# Side-chain changes in a nanobody directed at glutaredoxin

The surface covered by the binder, on a glutaredoxin from Gammaproteobacteria, comprised one face of a helix, the following loop and an adjoining strand. The binder was a nanobody (VHH), numbered here sequentially along its chain. All structures and binding effects were computed, and none was measured.

Target sequence: MNSKTLLLYSGDGCHLCDQAKDIVFQVLPADWRLEEISIRGVPELEARYGVRIPVIAIAGGEEKGWPFTAGQVRKMVGMSEA

Starting nanobody: QVQLQESGGGLVQAGGSLRLSCAASGRTSSTHPMGWFRQAPGKEREFVAAVRMSDGGTYYADSVKGRFTISRDNAKNTVFLQMNSLKPEDTAVYYCAGDADYYGGGGKVYEIYWGKGTQVTVSS

Co-folded model of the target and the binder:
Amino acid sequence: MNSKTLLLYSGDGCHLCDQAKDIVFQVLPADWRLEEISIRGVPELEARYGVRIPVIAIAGGEEKGWPFTAGQVRKMVGMSEA
Amino acid sequence: QVQLQESGGGLVQAGGSLRLSCAASGRTSSTHPMGWFRQAPGKEREFVAAVRMSDGGTYYADSVKGRFTISRDNAKNTVFLQMNSLKPEDTAVYYCAGDADYYGGGGKVYEIYWGKGTQVTVSS
């Protein structure tokens, strides 16, 4: 069974992360959910994503850093369903 | 869980107006958008409008900008869609949608909840 979860790596006070959530709301399919993961206090995540947040990702799949568009997000979640 | 109750749909002549409302009950996120999507027969559900409940920021599909206005009443967890200058191509089932959040094992999880839909038919 697959998980239909889009991950959002974020941090405290991240205005762009709010914009990312608004974009995801517009296009996320009905059977998907968004999981927001704070990178703060997790050294591995801060090292990997710290200057790149917001980053959206599918576990075991594609990552996409800011900036991204609704169309790019739609393609990303549509490809993972194939 | 979260329940969404739409009202305000109906039959209207082209050029007319309708106002949809959607009340959310249960736990919803006050910091995330609520809004409207629509689906015409044989087409995919498409985004119409949303408002971020925390600060009132609004978002509109290009096809409805200038004609539709979304607003909110945070005290009642309610959003409204004022639809003016309606066209036959606006005919669709209109679905209310909102976010709810809870903490999962790794972080905060946002799920989109959908209403059952209300029919809007624009004639002539």

Each variant was compared with its parent, the best design up to that point.

## 1. Pro33Arg

Predicted affinity after Pro33Arg, in CDR1, stood far above that of the parent. Proline had touched only target Phe25. Arginine kept that contact, lay against target Lys21 and formed a salt bridge with target Asp22. Its long, positively tipped side chain probably suited a helix that exposes an aromatic ring near an acid. The change was carried forward.

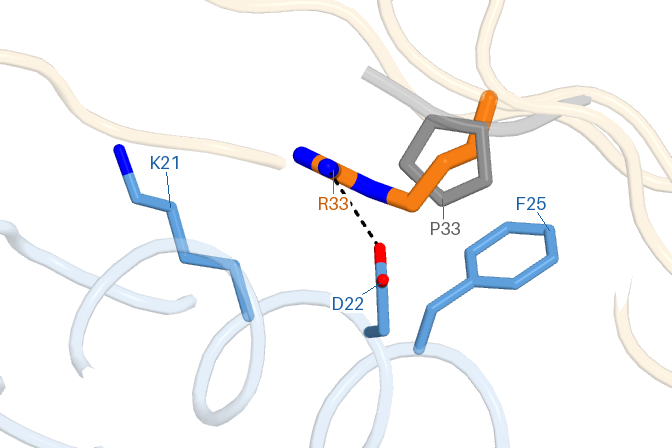
Pro33Arg beside target Lys21, Asp22 and Phe25, with the old side chain gray, the new one orange and target residues blue. In every panel, a dashed line is a polar contact in that particular model; only those that persist from model to model count as bonds in the text.

## 2. Asp99Glu

Asp99Glu, in CDR3, was predicted to leave the nanobody binding about as tightly. Both acids rested against target Phe25. Binder Arg33 and Tyr59 gained hydrogen bonds to the helix backbone, while binder Tyr110 lost its packing against target Lys21, possibly offsetting them. The parent was kept.

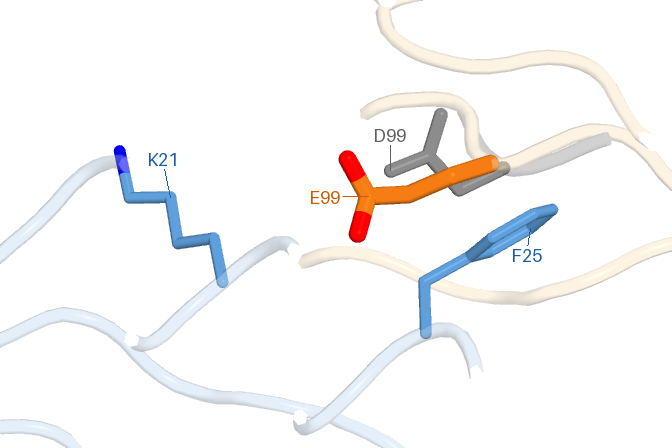
Asp99Glu with target Lys21 and Phe25.

## 3. Ala97Val and Tyr102Asp

All told, the variant with Ala97Val and Tyr102Asp, both in CDR3, was predicted to bind far more weakly. Valine pressed against target Phe25, which alanine had only grazed, and position 102 remained marginally in contact with target Arg33. Crowding near Phe25 or the added charge may have been responsible, but the changes were not separated. Both were dropped.

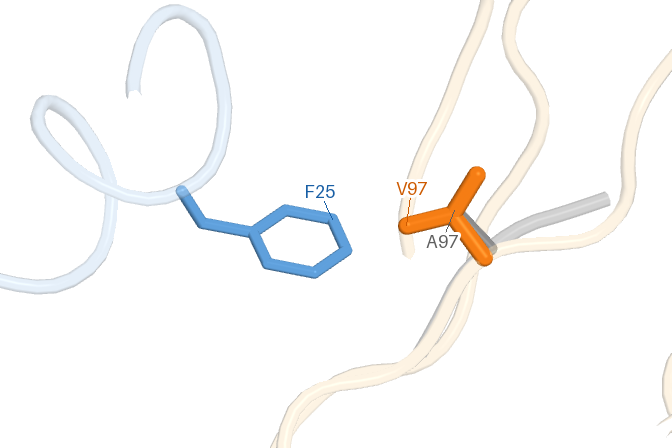
Ala97Val next to target Phe25.

## 4. Tyr110His

Modelled binding strength for Tyr110His, in CDR3, was far lower than for the parent. Tyrosine had lain across target Lys21, Leu34 and Glu36, hydrogen-bonding to Glu36 and pairing its backbone with that of Leu34. Histidine retained both bonds but packed only against Leu34, suggesting that the smaller ring covered too little of this site. It was not retained.

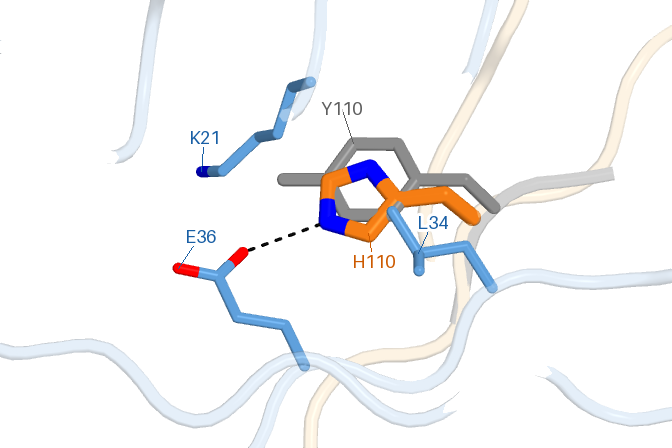
Tyr110His with target Lys21, Leu34 and Glu36.

## 5. Tyr110Trp

Applied to the parent, Tyr110Trp strongly disfavored predicted binding. The indole kept the backbone pairing and packing with target Leu34 but lay toward target Val24 and Phe25, giving up Lys21 and Glu36. Its new hydrophobic contacts apparently could not replace the fit and hydrogen bond of tyrosine, which stayed in place.

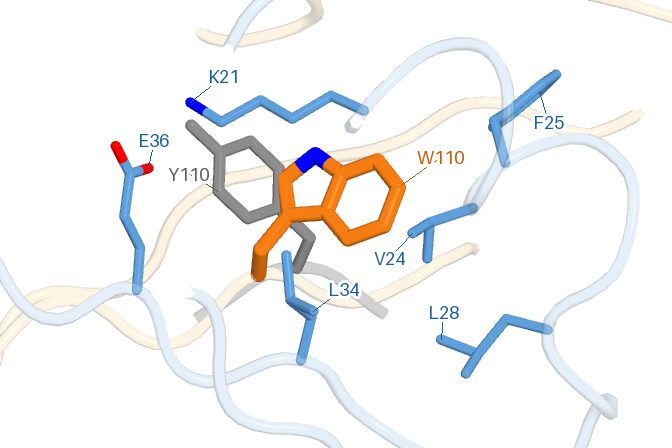
Tyr110Trp among target Lys21, Val24, Phe25, Leu28, Leu34 and Glu36.

## 6. Arg52Phe

For the CDR2 variant Arg52Phe, the computed strength of binding shrank sharply. Arginine had formed a salt bridge with target Asp22, whereas phenylalanine merely sat against it. Binder Tyr110 also lost its hydrogen bond to target Glu36. An uncharged ring was presumably a poor partner for the carboxylate, and arginine was kept.

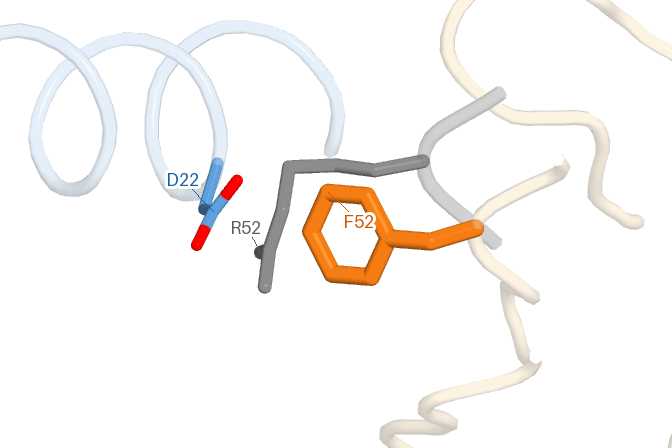
Arg52Phe facing target Asp22.

## 7. Gly35Ser

Predicted affinity after Gly35Ser, in CDR1, fell far below that of the parent. Glycine had just brushed target Phe25. Serine made no steady target contact, and binder Phe37 and Ala50 both lost their packing against that ring. Even a small side chain may have disturbed the seat for Phe25. The variant was discarded.

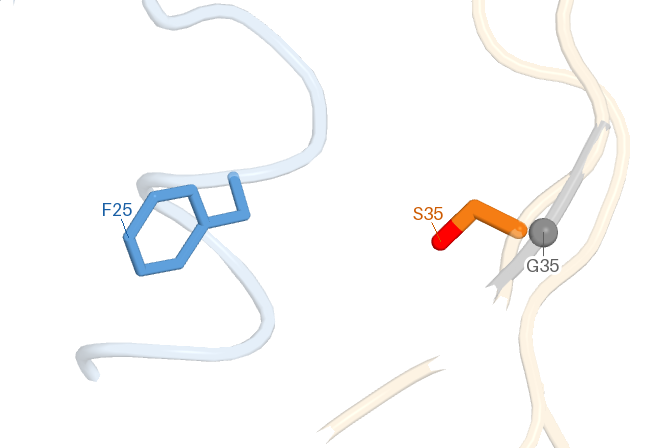
Gly35Ser near target Phe25.

## 8. Tyr110Phe

Tyr110Phe was expected to leave the nanobody binding less tightly. Phenylalanine reproduced the packing against target Lys21, Leu34 and Glu36 and the backbone pairing, but had no hydroxyl to bond with Glu36. The penalty was milder than for histidine or tryptophan, suggesting that ring shape and hydroxyl both contributed. Tyrosine was retained.

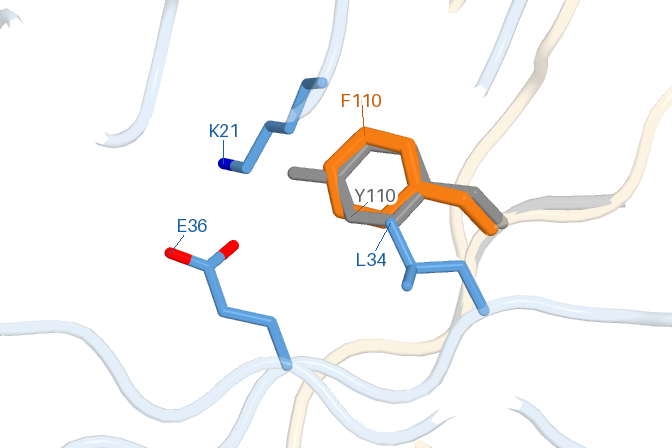
Tyr110Phe against target Lys21, Leu34 and Glu36.

## 9. Asp99Ser

Overall, the Asp99Ser variant was predicted to bind more weakly. Serine touched target Phe25 as aspartate had, so the direct contact did not explain the decline. Since glutamate had been tolerated, a negative charge at this CDR3 position may have been useful. The parent was unchanged.

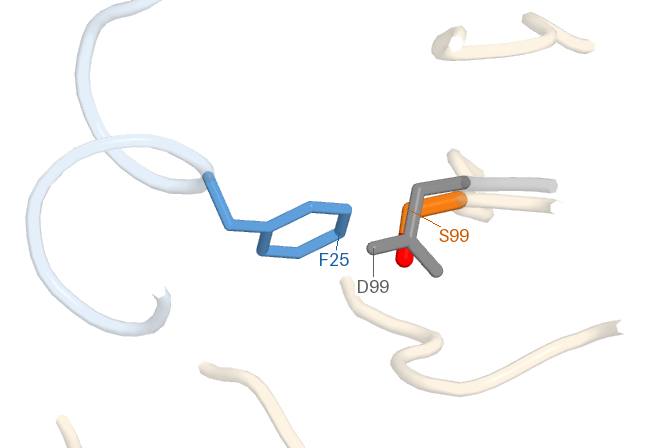
Asp99Ser beside target Phe25.

## 10. Asp99Glu and Val109Ile

Modelled binding strength with Asp99Glu and Val109Ile, both in CDR3, was higher than for the parent. Glutamate again touched target Phe25, with the same shifts in nearby contacts as in variant 2. Isoleucine, like valine, lay against target Arg33 and Glu35. As Asp99Glu alone had been neutral, the gain may have come from the larger isoleucine covering the strand more fully, or from the combination. Both changes were carried forward.

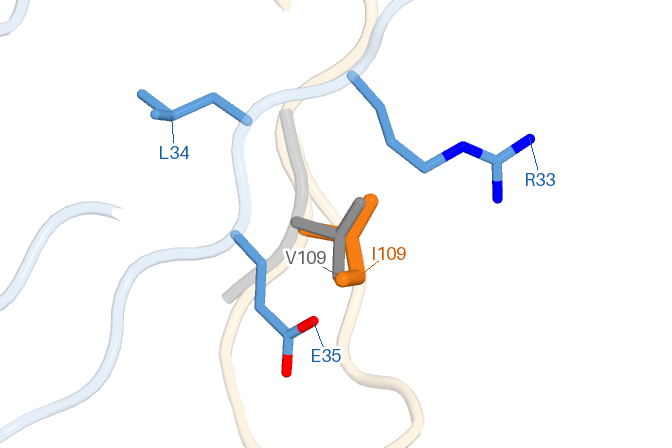
Val109Ile over target Arg33, Leu34 and Glu35.

## 11. Gly107Asn

Introduced into the new parent, Gly107Asn favored predicted binding. This CDR3 glycine had reached target Glu35 only through a backbone hydrogen bond. Asparagine hydrogen-bonded to Glu35 and packed against both it and target Ile37, while binder Tyr110 regained its packing with target Lys21. The amide probably extended coverage of the strand while remaining compatible with the acid. This variant became the parent.

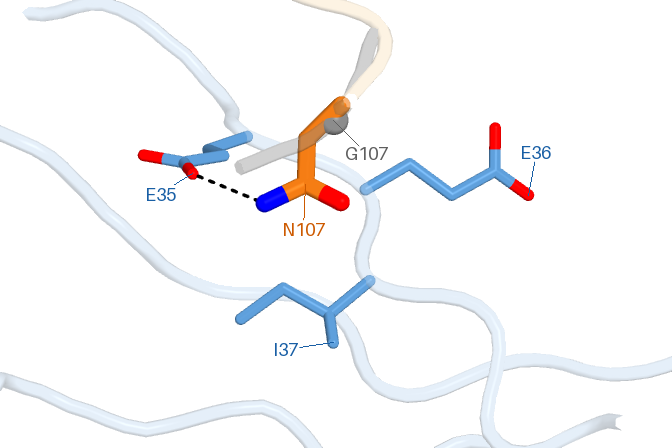
Gly107Asn along target Glu35, Glu36 and Ile37.

## 12. Thr31Ile

For Thr31Ile, in CDR1, the computed strength of binding held roughly steady. Neither residue made lasting contact with the target, so the added hydrophobic surface apparently had nothing to engage. The change was not adopted.

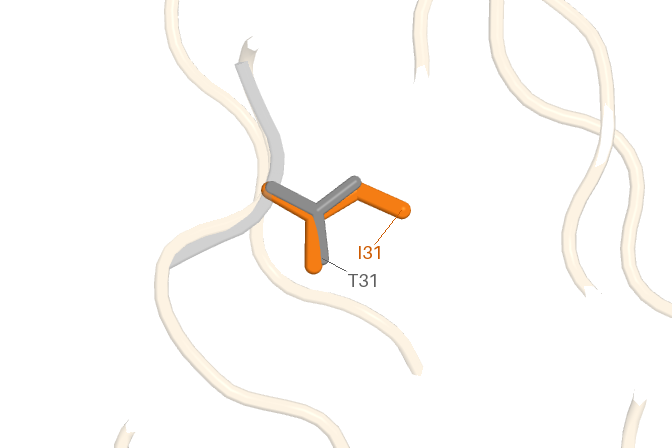
Thr31Ile, with no target residue close enough to be drawn.

## 13. Lys108Arg and Ile109Asn

Predicted affinity after Lys108Arg and Ile109Asn, both in CDR3, stood about level with that of the parent. Position 108 kept its backbone hydrogen bond with target Glu36, which either side chain would allow. Asparagine still lay against target Glu35 and exchanged packing with target Arg33 for a hydrogen bond, possibly an even trade. Neither change was kept.

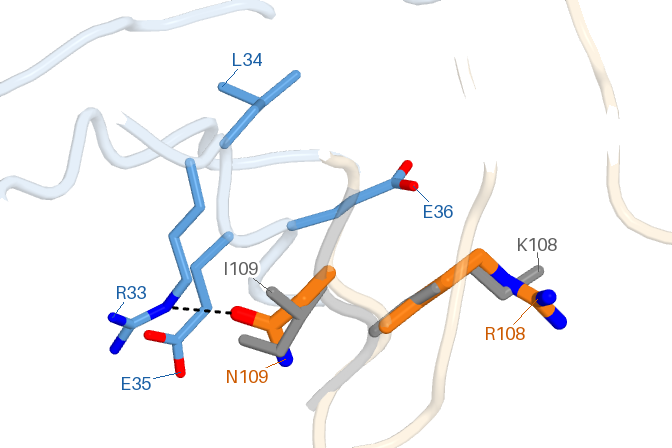
Lys108Arg and Ile109Asn along target Arg33, Leu34, Glu35 and Glu36.

## 14. Ile109Val

The reversion Ile109Val was expected to leave the nanobody binding about as tightly. Valine met the same target residues, Arg33 and Glu35. With binder Asn107 present, the extra carbon of isoleucine thus seemed dispensable, which cautions against crediting it alone for the gain in variant 10. The parent kept isoleucine.

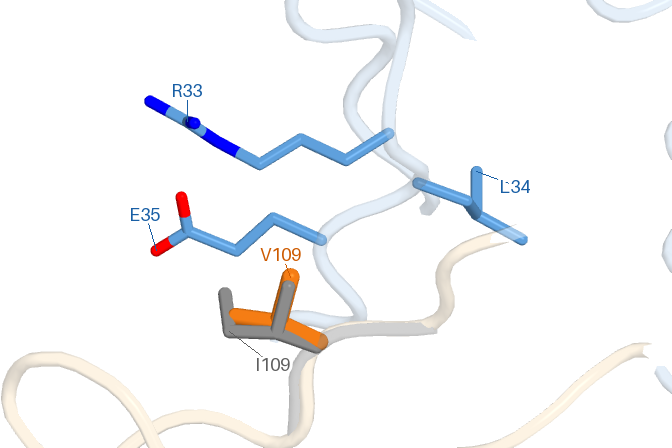
Ile109Val over target Arg33, Leu34 and Glu35.

## 15. Gly57Ser

On balance, the CDR2 variant Gly57Ser was predicted to bind much like the parent. Neither glycine nor serine touched the target consistently. Binder Phe47 and Arg52 lost some packing against the helix, without evident cost. The change was set aside.

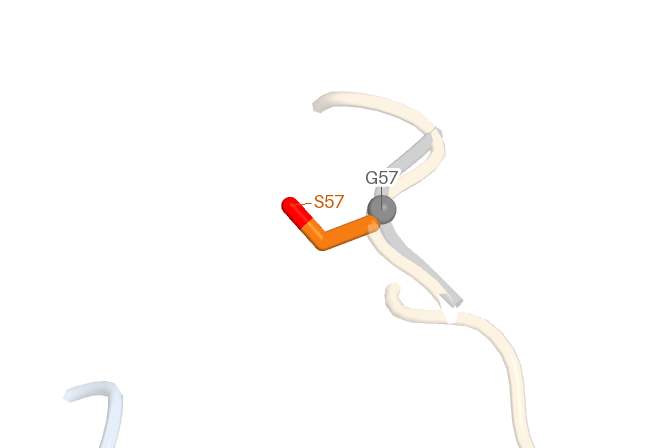
Gly57Ser, with no target residue within drawing range.

## 16. His32Asp

Modelled binding strength for His32Asp, in CDR1, was about level with the parent. Histidine had touched target Lys21 in the starting design but had lost that contact with Pro33Arg. Aspartate did not restore it, so the new charge probably lay too far away to matter. Histidine remained.

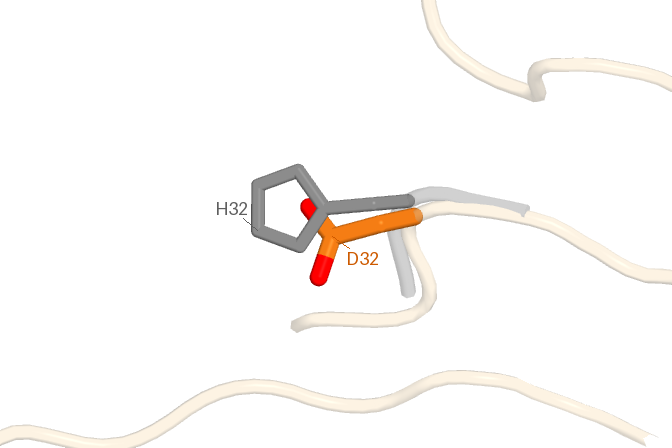
His32Asp, with no target residue near enough to be shown.

## 17. Gly35Tyr and Ile112Leu

Applied together, Gly35Tyr in CDR1 and Ile112Leu in CDR3 disfavored predicted binding. Tyrosine packed against target Phe25, and leucine preserved the contact that isoleucine had made with it. However, binder Arg33, Phe37 and Phe47 all lost their packing against that ring. This resembled the disruption seen with Gly35Ser, although a contribution from leucine could not be excluded. Both changes were dropped.

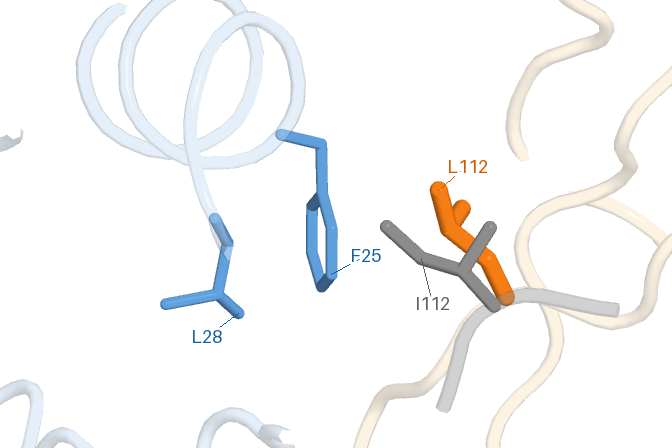
Ile112Leu beside target Phe25 and Leu28.

## Final design and preferences of the target

The best design was variant 11, carrying Pro33Arg, Asp99Glu, Gly107Asn and Val109Ile. Its interface was modelled with confidence, and it was predicted to bind far more strongly than the starting nanobody.

Final nanobody: QVQLQESGGGLVQAGGSLRLSCAASGRTSSTHRMGWFRQAPGKEREFVAAVRMSDGGTYYADSVKGRFTISRDNAKNTVFLQMNSLKPEDTAVYYCAGEADYYGGGNKIYEIYWGKGTQVTVSS

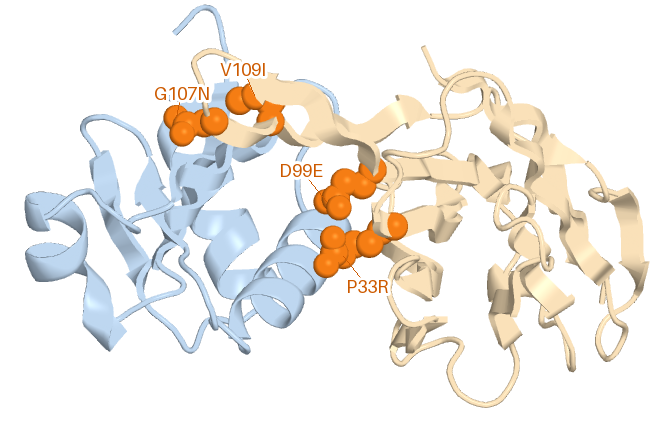
The final complex, with the target pale blue, the binder pale orange and side chains that differ from the start as orange spheres.

On the helix, the predictions favored arginines at binder positions 33 and 52, both paired with target Asp22. Target Phe25 was best accommodated by binder Arg33, Phe37, Phe47, Ala50 and Ile112, together with an acid at 99 and glycine at 35.

On the strand, they favored CDR3 backbone pairing with target Leu34 and Glu36, tyrosine at binder position 110 to span target Lys21, Leu34 and Glu36, and asparagine at 107 to reach target Glu35 and Ile37. Binder positions 108 and 109 tolerated the alternatives tried, and changes at 31, 32 and 57 offered no gain.

The predictions argued against other rings at binder position 110, removal of the charge at 52 or 99, and, more tentatively, added bulk at 35 or 97 beside target Phe25.